# Side-chain recognition between a minibinder and a NifU domain

The target was a NIF system FeS cluster assembly NifU N-terminal domain-containing protein: MYTEKVLDHFQHPRNVGELKDANGVGMVGNAKCGDIMQMFIKVNDDEIIEDVSFKTFGCGAAVATSSMATEMIKGKSVDDALKLSNAAVVEALEGLPPQKLHCSVLAEEAVKAAVEDYRKKKAEKAGEDCTETK

The starting design was a 65-residue minibinder: PPAWLKLNIRWGYEVYRETGNYEHFRKGARNMKAELGEAFVEVITQVLREEGDMEVLRRILRALQ

Folding the sequences together gives this model.
Amino acid sequence: MYTEKVLDHFQHPRNVGELKDANGVGMVGNAKCGDIMQMFIKVNDDEIIEDVSFKTFGCGAAVATSSMATEMIKGKSVDDALKLSNAAVVEALEGLPPQKLHCSVLAEEAVKAAVEDYRKKKAEKAGEDCTETK
Amino acid sequence: PPAWLKLNIRWGYEVYRETGNYEHFRKGARNMKAELGEAFVEVITQVLREEGDMEVLRRILRALQ
Repeated sequence: MYTEKVLDHFQHPRNVGELKDANGVGMVGNAKCGDIMQMFIKVNDDEIIEDVSFKTFGCGAAVATSSMATEMIKGKSVDDALKLSNAAVVEALEGLPPQKLHCSVLAEEAVKAAVEDYRKKKAEKAGEDCTETK
Repeated sequence: PPAWLKLNIRWGYEVYRETGNYEHFRKGARNMKAELGEAFVEVITQVLREEGDMEVLRRILRALQ
């Protein structure tokens, strides 16, 4: 049974869509259930996630956890965003059914993938000016 | 049906088109149908008709029965 928080974020999800000026994009999926998620972040020069959006194809819990997770990382540094845990997302939604807990893991993985993509692109840009970092 | 639902279903179909992974698309669609019922069936039907993919539409509707 879904909580009122889950229903709110499922019926009125925040941050759904594309982010044309994204500089970090992560895509993750769960092969067993067929859920997929794509996250777009815009990180500014101060390493702050100034904007975020997502797309998902999956159950209502996947929509709600993605909506909550993106709200929780908006305005955070990339380092703070990487601290986002599936437990924190589930707590913010006031619980999920046990069979839906994988959706919060997917959202956590999507944040990591988006930040890693941002860092990779930033490192490639720095590499155009100098050698790889050691 | 909410506007975000059509966007997300279209994106799921685009991922299927890019990967060729029908089984992943089918599993995702079954999950969404289980949560959203006939509202999902109506929207995925609309999306696949707009995309012109009547073969996938027939396959997915059978899988959702």

The site spanned target strands bearing Met27, Ile36, Thr56 and Phe57, the loops around Cys33 and Cys59, and a patch including Tyr2, Phe10 and Lys100. The binder met it with its first two helices.

All structures and outcomes were computed predictions, untested by experiment. Each mutant carried one swap and was ranked against the incumbent, the best design so far, from which it was made.

## 1. Glutamate 35 to glutamine

Swapping glutamate 35 to glutamine sent predicted binding downward. On the binder's second helix, Glu35 had formed a salt bridge with target Lys100 and a hydrogen bond with Tyr2. Neutral glutamine lost both and bonded to the target's Gly60 backbone instead, suggesting that the charge mattered.

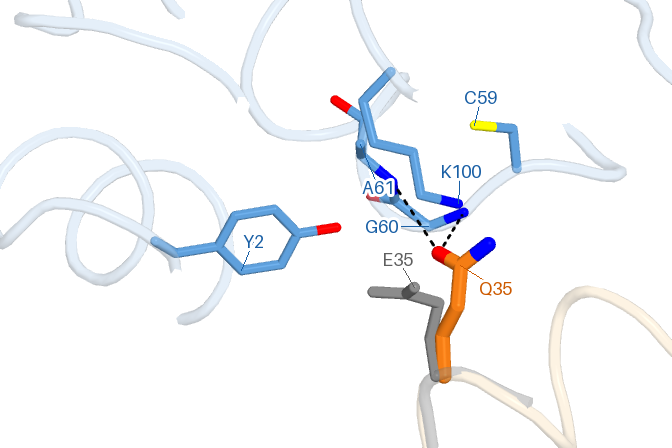
Glutamate 35 (gray) to glutamine (orange), with target Tyr2, Cys59, Gly60 and Lys100 in blue. The close-ups each come from a single predicted structure, whose polar contacts are dashed; only those that persist from model to model count as bonds in the text.

## 2. Asparagine 8 to aspartate

With asparagine 8 changed to aspartate, modelled binding was worse. This first-helix residue still touched target Thr56 but lost the hydrogen bond to its backbone. A likely reason was that asparagine's amide can donate a hydrogen bond, whereas a carboxylate cannot.

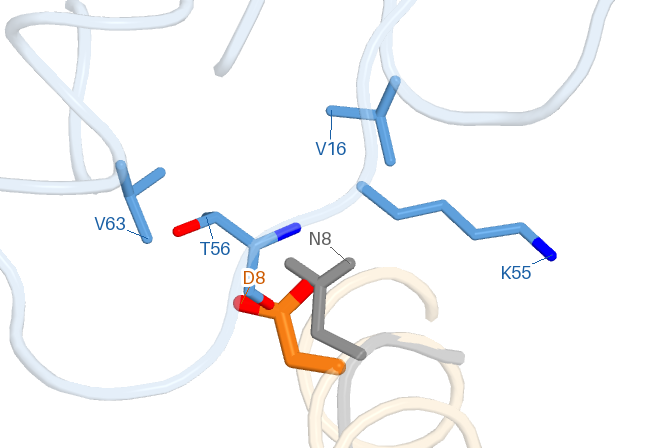
Asparagine 8 to aspartate, with target Val16, Lys55, Thr56 and Val63.

## 3. Lysine 27 to glutamate

Changing lysine 27 to glutamate kept predicted affinity near that of the incumbent, which was retained. From the second helix, either side chain only grazed the target loop at Cys33 and Gly34, which probably explained why reversing the charge mattered little.

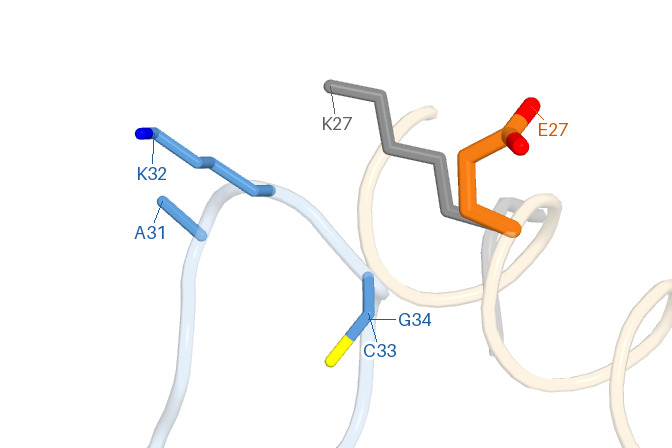
Lysine 27 to glutamate, beside target Ala31 through Gly34.

## 4. Valine 15 to glycine

In the valine 15 to glycine mutant, computed binding was weaker than in the incumbent. Val15, on the binder's first helix, had rested against target Met27 and Ile36. Glycine made no lasting contact, and binder Trp11 also lost Met27, apparently leaving this hydrophobic patch less well covered.

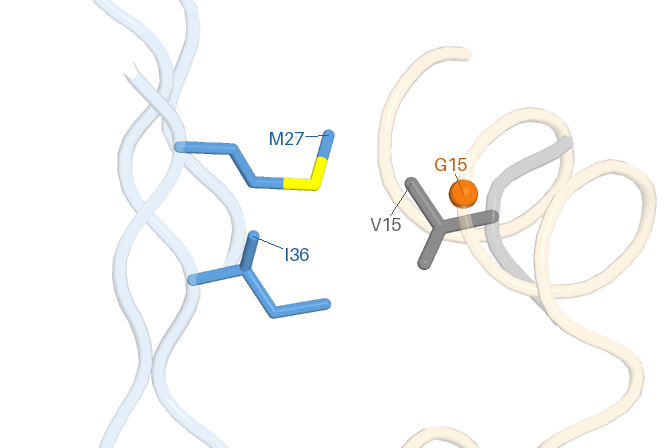
Valine 15 to glycine, with target Met27 and Ile36.

## 5. Tryptophan 11 to phenylalanine

Introduced into the incumbent, tryptophan 11 to phenylalanine produced a predicted gain in binding and was carried forward. The smaller ring, on the first helix, kept contact with target Met27, Ile36, Met37, Gln38, Lys55 and Thr56, but gave up Phe57 and a hydrogen bond to Gln38. It may have fitted the strands more comfortably, though the contacts alone did not explain the gain.

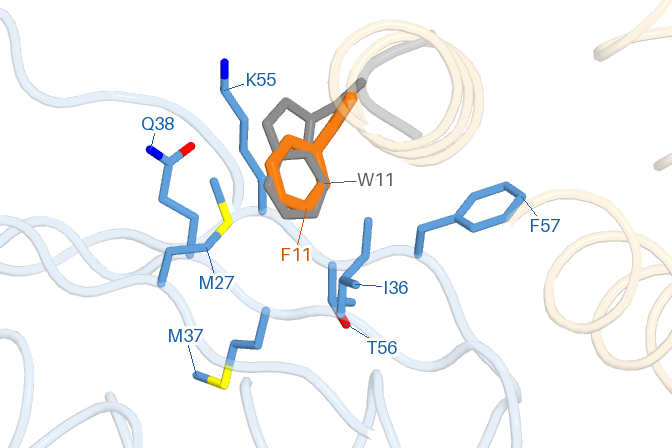
Tryptophan 11 to phenylalanine, with target Met27, Ile36 through Gln38, and Lys55 through Phe57.

## 6. Alanine 29 to leucine

Alanine 29 to leucine moved predicted binding in neither direction and was not kept. The longer second-helix side chain settled against target Phe57, which alanine had only brushed. Gains elsewhere, including a salt bridge from binder Glu14 to target Lys55, may have been offset as binder Leu7 left target Gly17 and Lys55.

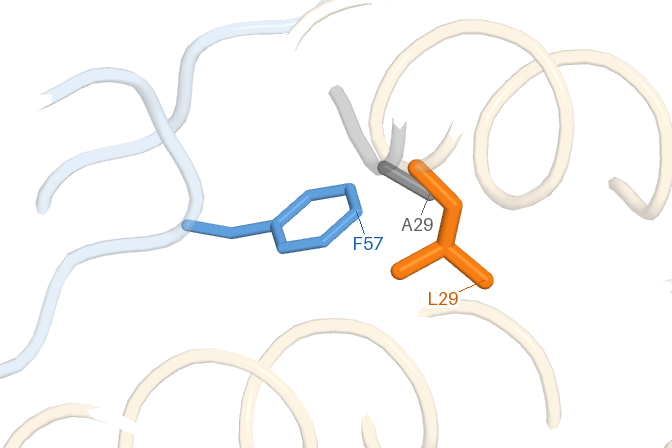
Alanine 29 to leucine, beside target Phe57.

## 7. Histidine 24 to methionine

With histidine 24 swapped to methionine, modelled binding was better, and the mutant became the incumbent. This second-helix position lost a hydrogen bond to the target's Asn30 backbone but now lay against Gly29 and Asn30, as well as Ala31, Gly34 and Ile36. A flexible chain may have suited the site better than a ring, although first-helix contacts also rearranged.

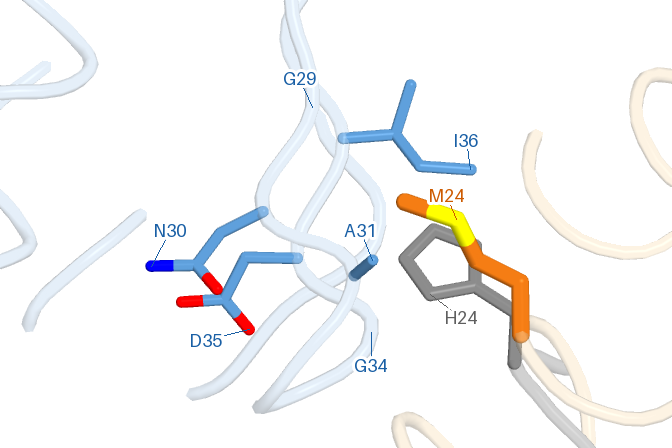
Histidine 24 to methionine, with target Gly29, Asn30, Ala31, Gly34 and Ile36.

## 8. Isoleucine 9 to threonine

Against the incumbent, isoleucine 9 to threonine raised predicted affinity and was adopted. Threonine, on the first helix, packed against target Phe57, which isoleucine had scarcely touched. Binder Trp4 regained target Val16, and binder Leu7 regained Gly17 and Lys55, while hydrogen bonds to the target's Phe10 and Gly58 backbones disappeared. The smaller residue perhaps let the helix seat differently.

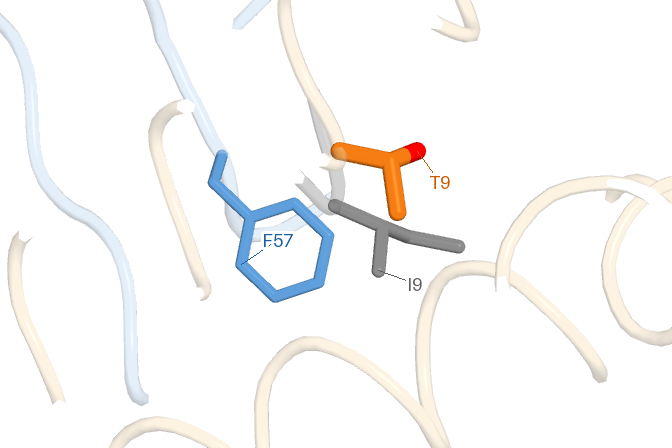
Isoleucine 9 to threonine, beside target Phe57.

## 9. Glutamate 35 to histidine

The glutamate 35 to histidine mutant was predicted to bind more weakly than the incumbent. Histidine lay against target Phe10, Cys59 and Gly60, but lacked glutamate's salt bridge to Lys100 and its hydrogen bonds to Tyr2 and the Gly60 backbone. As with glutamine, other contacts seemed unable to replace the carboxylate.

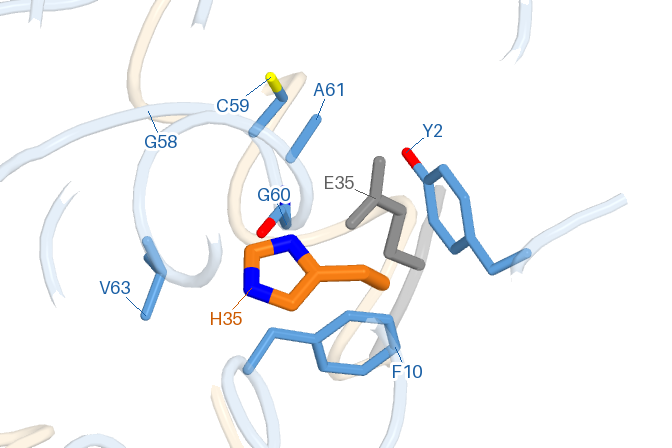
Glutamate 35 to histidine, with target Tyr2, Phe10, Cys59 and Gly60.

## 10. Lysine 27 to arginine

Placed in the incumbent, lysine 27 to arginine produced a loss in computed binding. Lysine by now formed a hydrogen bond to the target's Lys32 backbone, which arginine kept while adding packing there. The cost may have arisen elsewhere: binder Asn31 lost its bond to target Gly58, and binder Thr9 and Met32 left target Phe57 and Cys59, respectively.

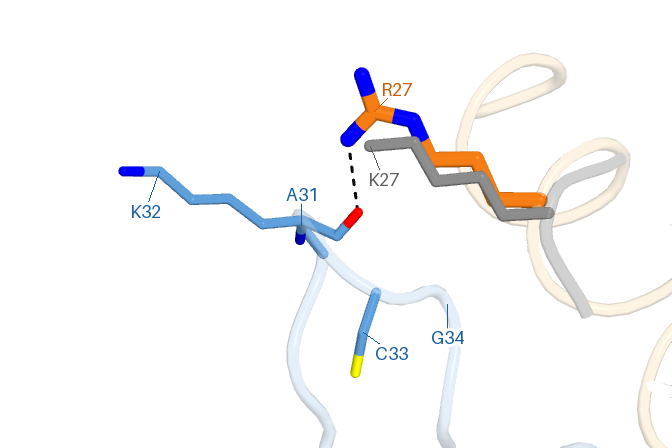
Lysine 27 to arginine, beside target Ala31 through Gly34.

## 11. Asparagine 31 to glycine

Asparagine 31 to glycine shifted predicted binding downward. From the binder's second helix, Asn31 had bridged the target's cysteine-bearing loops through hydrogen bonds to the Cys33 and Gly58 backbones. Glycine only grazed target Cys59. Losing the bridge was the likely cause, and glycine may also have loosened the helix.

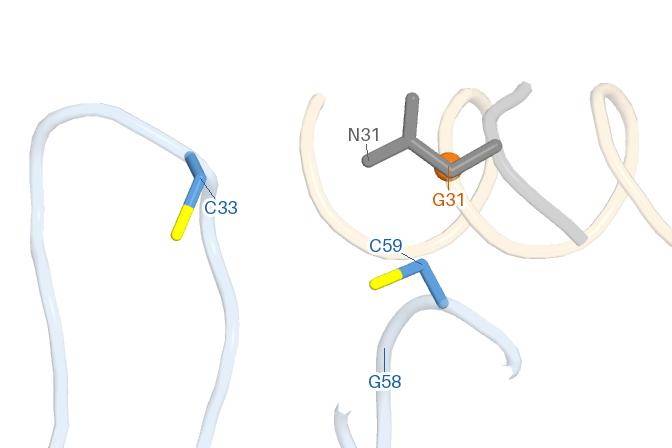
Asparagine 31 to glycine, with target Cys33, Gly58 and Cys59.

## 12. Lysine 27 to tyrosine

Under the lysine 27 to tyrosine swap, modelled binding was essentially unaffected, and the incumbent stayed. Tyrosine traded the hydrogen bond to target Lys32 for packing against Cys33. That contact perhaps compensated for other losses, including binder Asn31's bond to the same cysteine's backbone.

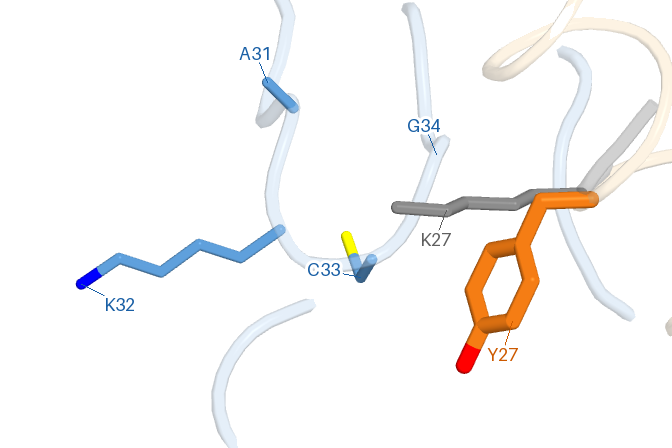
Lysine 27 to tyrosine, beside target Ala31 through Gly34.

## 13. Asparagine 8 to phenylalanine

Relative to the incumbent, asparagine 8 to phenylalanine sharply lowered predicted affinity. The ring lost both the hydrogen bond and the packing at target Thr56, and only skimmed Phe57. The binder shifted, shedding contacts with target Val63, Gly17 and Gly29. Bulk apparently compounded the missing bond already seen with aspartate.

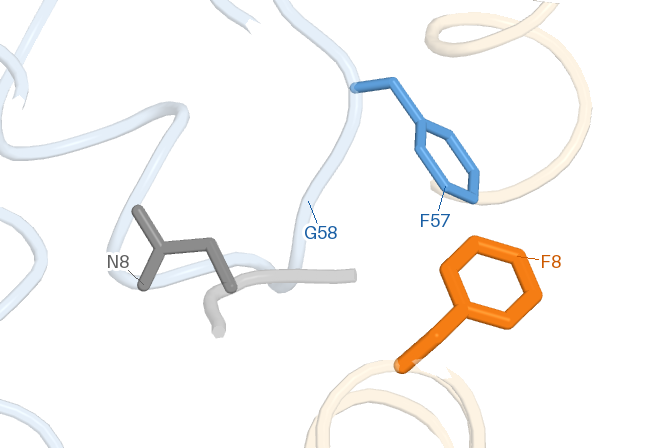
Asparagine 8 to phenylalanine, with target Phe57 and Gly58 and the old binder laid onto the new pose.

## 14. Methionine 24 to asparagine

In the methionine 24 to asparagine mutant, computed binding was about as strong as in the incumbent, so methionine remained. Asparagine touched only target Gly34, abandoning Gly29, Asn30, Ala31 and Ile36. The contacts did not explain this tolerance, which argued against crediting methionine's earlier gain simply to broader packing.

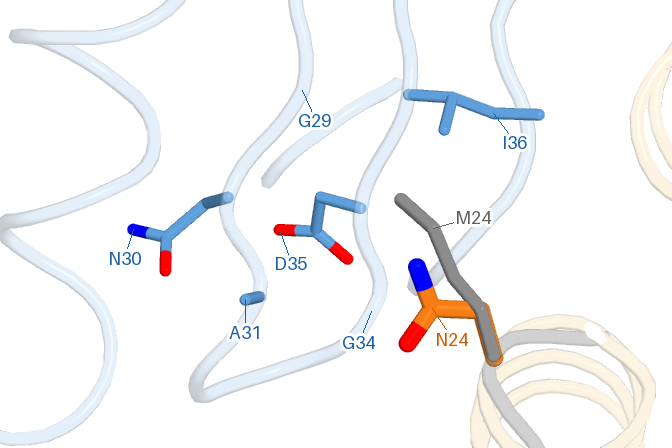
Methionine 24 to asparagine, with target Gly29, Asn30, Ala31, Gly34 and Ile36.

## 15. Methionine 32 to glutamine

Introducing methionine 32 to glutamine produced a large loss in predicted binding. Met32, on the binder's second helix, had covered target Gly58 and Cys59. Glutamine left Cys59 and formed a hydrogen bond to the Gly58 backbone, while binder Asn31 lost its own bond there. Burying a polar amide probably cost more than the new bond returned.

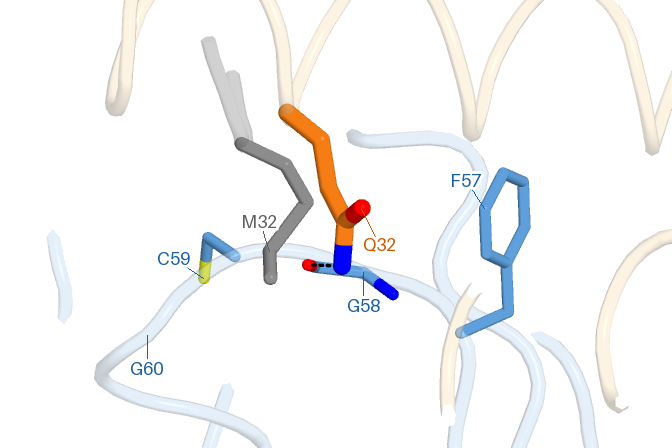
Methionine 32 to glutamine, with target Phe57 through Gly60.

## 16. Glycine 28 to tryptophan

Glycine 28 to tryptophan drove predicted binding steeply downward. This second-helix glycine had made only glancing contact, whereas tryptophan pressed against target Phe57 and Gly58 and bonded to the latter's backbone. Binder Thr9, Met24 and Lys27 lost contacts with target Phe57, Gly29 and Lys32, respectively, suggesting that the large ring disturbed a close fit.

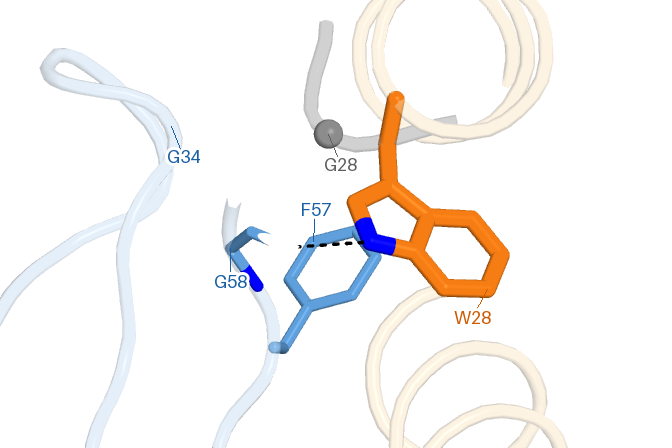
Glycine 28 to tryptophan, with target Gly34, Phe57 and Gly58.

## 17. Methionine 24 to valine

With methionine 24 changed to valine, modelled binding was far worse. The mutant could not be placed reliably on the target, so no contacts could explain the result. Unlike histidine, methionine and asparagine, valine branches next to the backbone, which might have strained the helix or crowded the target.

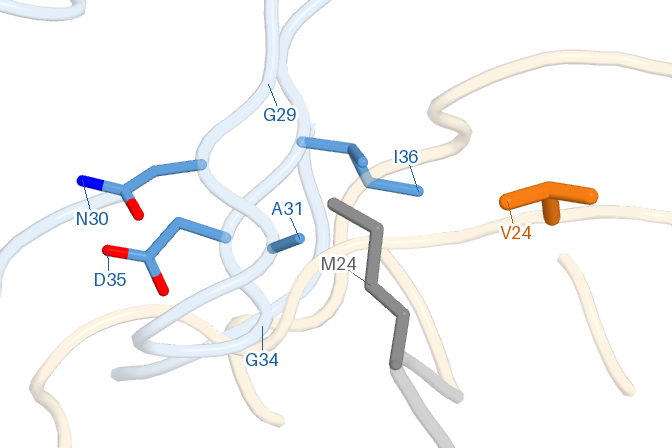
Methionine 24 to valine, laid onto the earlier design's pose, with target Gly29, Asn30, Ala31, Gly34 and Ile36.

## The final design and the target's preferences

The best design combined tryptophan 11 to phenylalanine, histidine 24 to methionine and isoleucine 9 to threonine. It ranked far above the start, with a confidently predicted interface.

Its sequence was: PPAWLKLNTRFGYEVYRETGNYEMFRKGARNMKAELGEAFVEVITQVLREEGDMEVLRRILRALQ

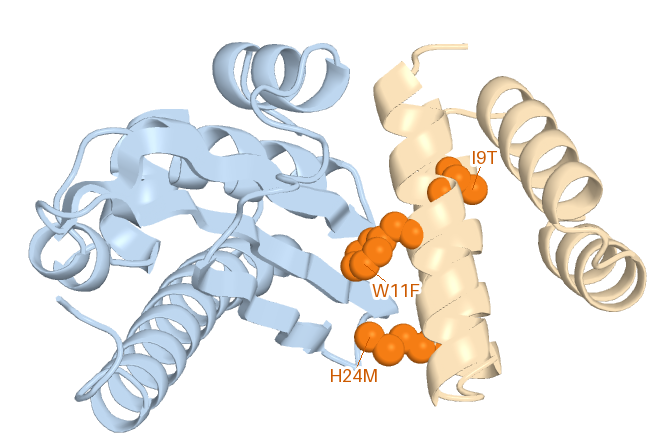
The final complex, with the target pale blue, the binder pale orange and side chains differing from the start as orange spheres.

On the binder's first helix, the predictions favored a hydrophobic face against the target's strands, with Phe11 preferred to tryptophan and Val15 to glycine, alongside a small Thr9 against target Phe57. On the second helix they favored nonpolar Met32 over target Gly58 and Cys59. Binder Trp4, Leu7, Phe25, Leu36 and Phe40 also contributed packing but were never varied.

The favored polar residues had specific partners: binder Asn8 offered a compact amide to the target's Thr56 backbone, binder Asn31 bridged the target's Cys33 and Gly58 backbones, and binder Glu35 presented a carboxylate to target Tyr2 and Lys100. Binder position 24 accepted methionine or asparagine, while position 27 tolerated glutamate or tyrosine where tried but fared worse with arginine.

The predictions disfavored removing those polar anchors and, most strongly, bulky rings at binder positions 8 and 28, glutamine at 32 and valine at 24. Added contacts often brought no predicted benefit when established ones were lost with them.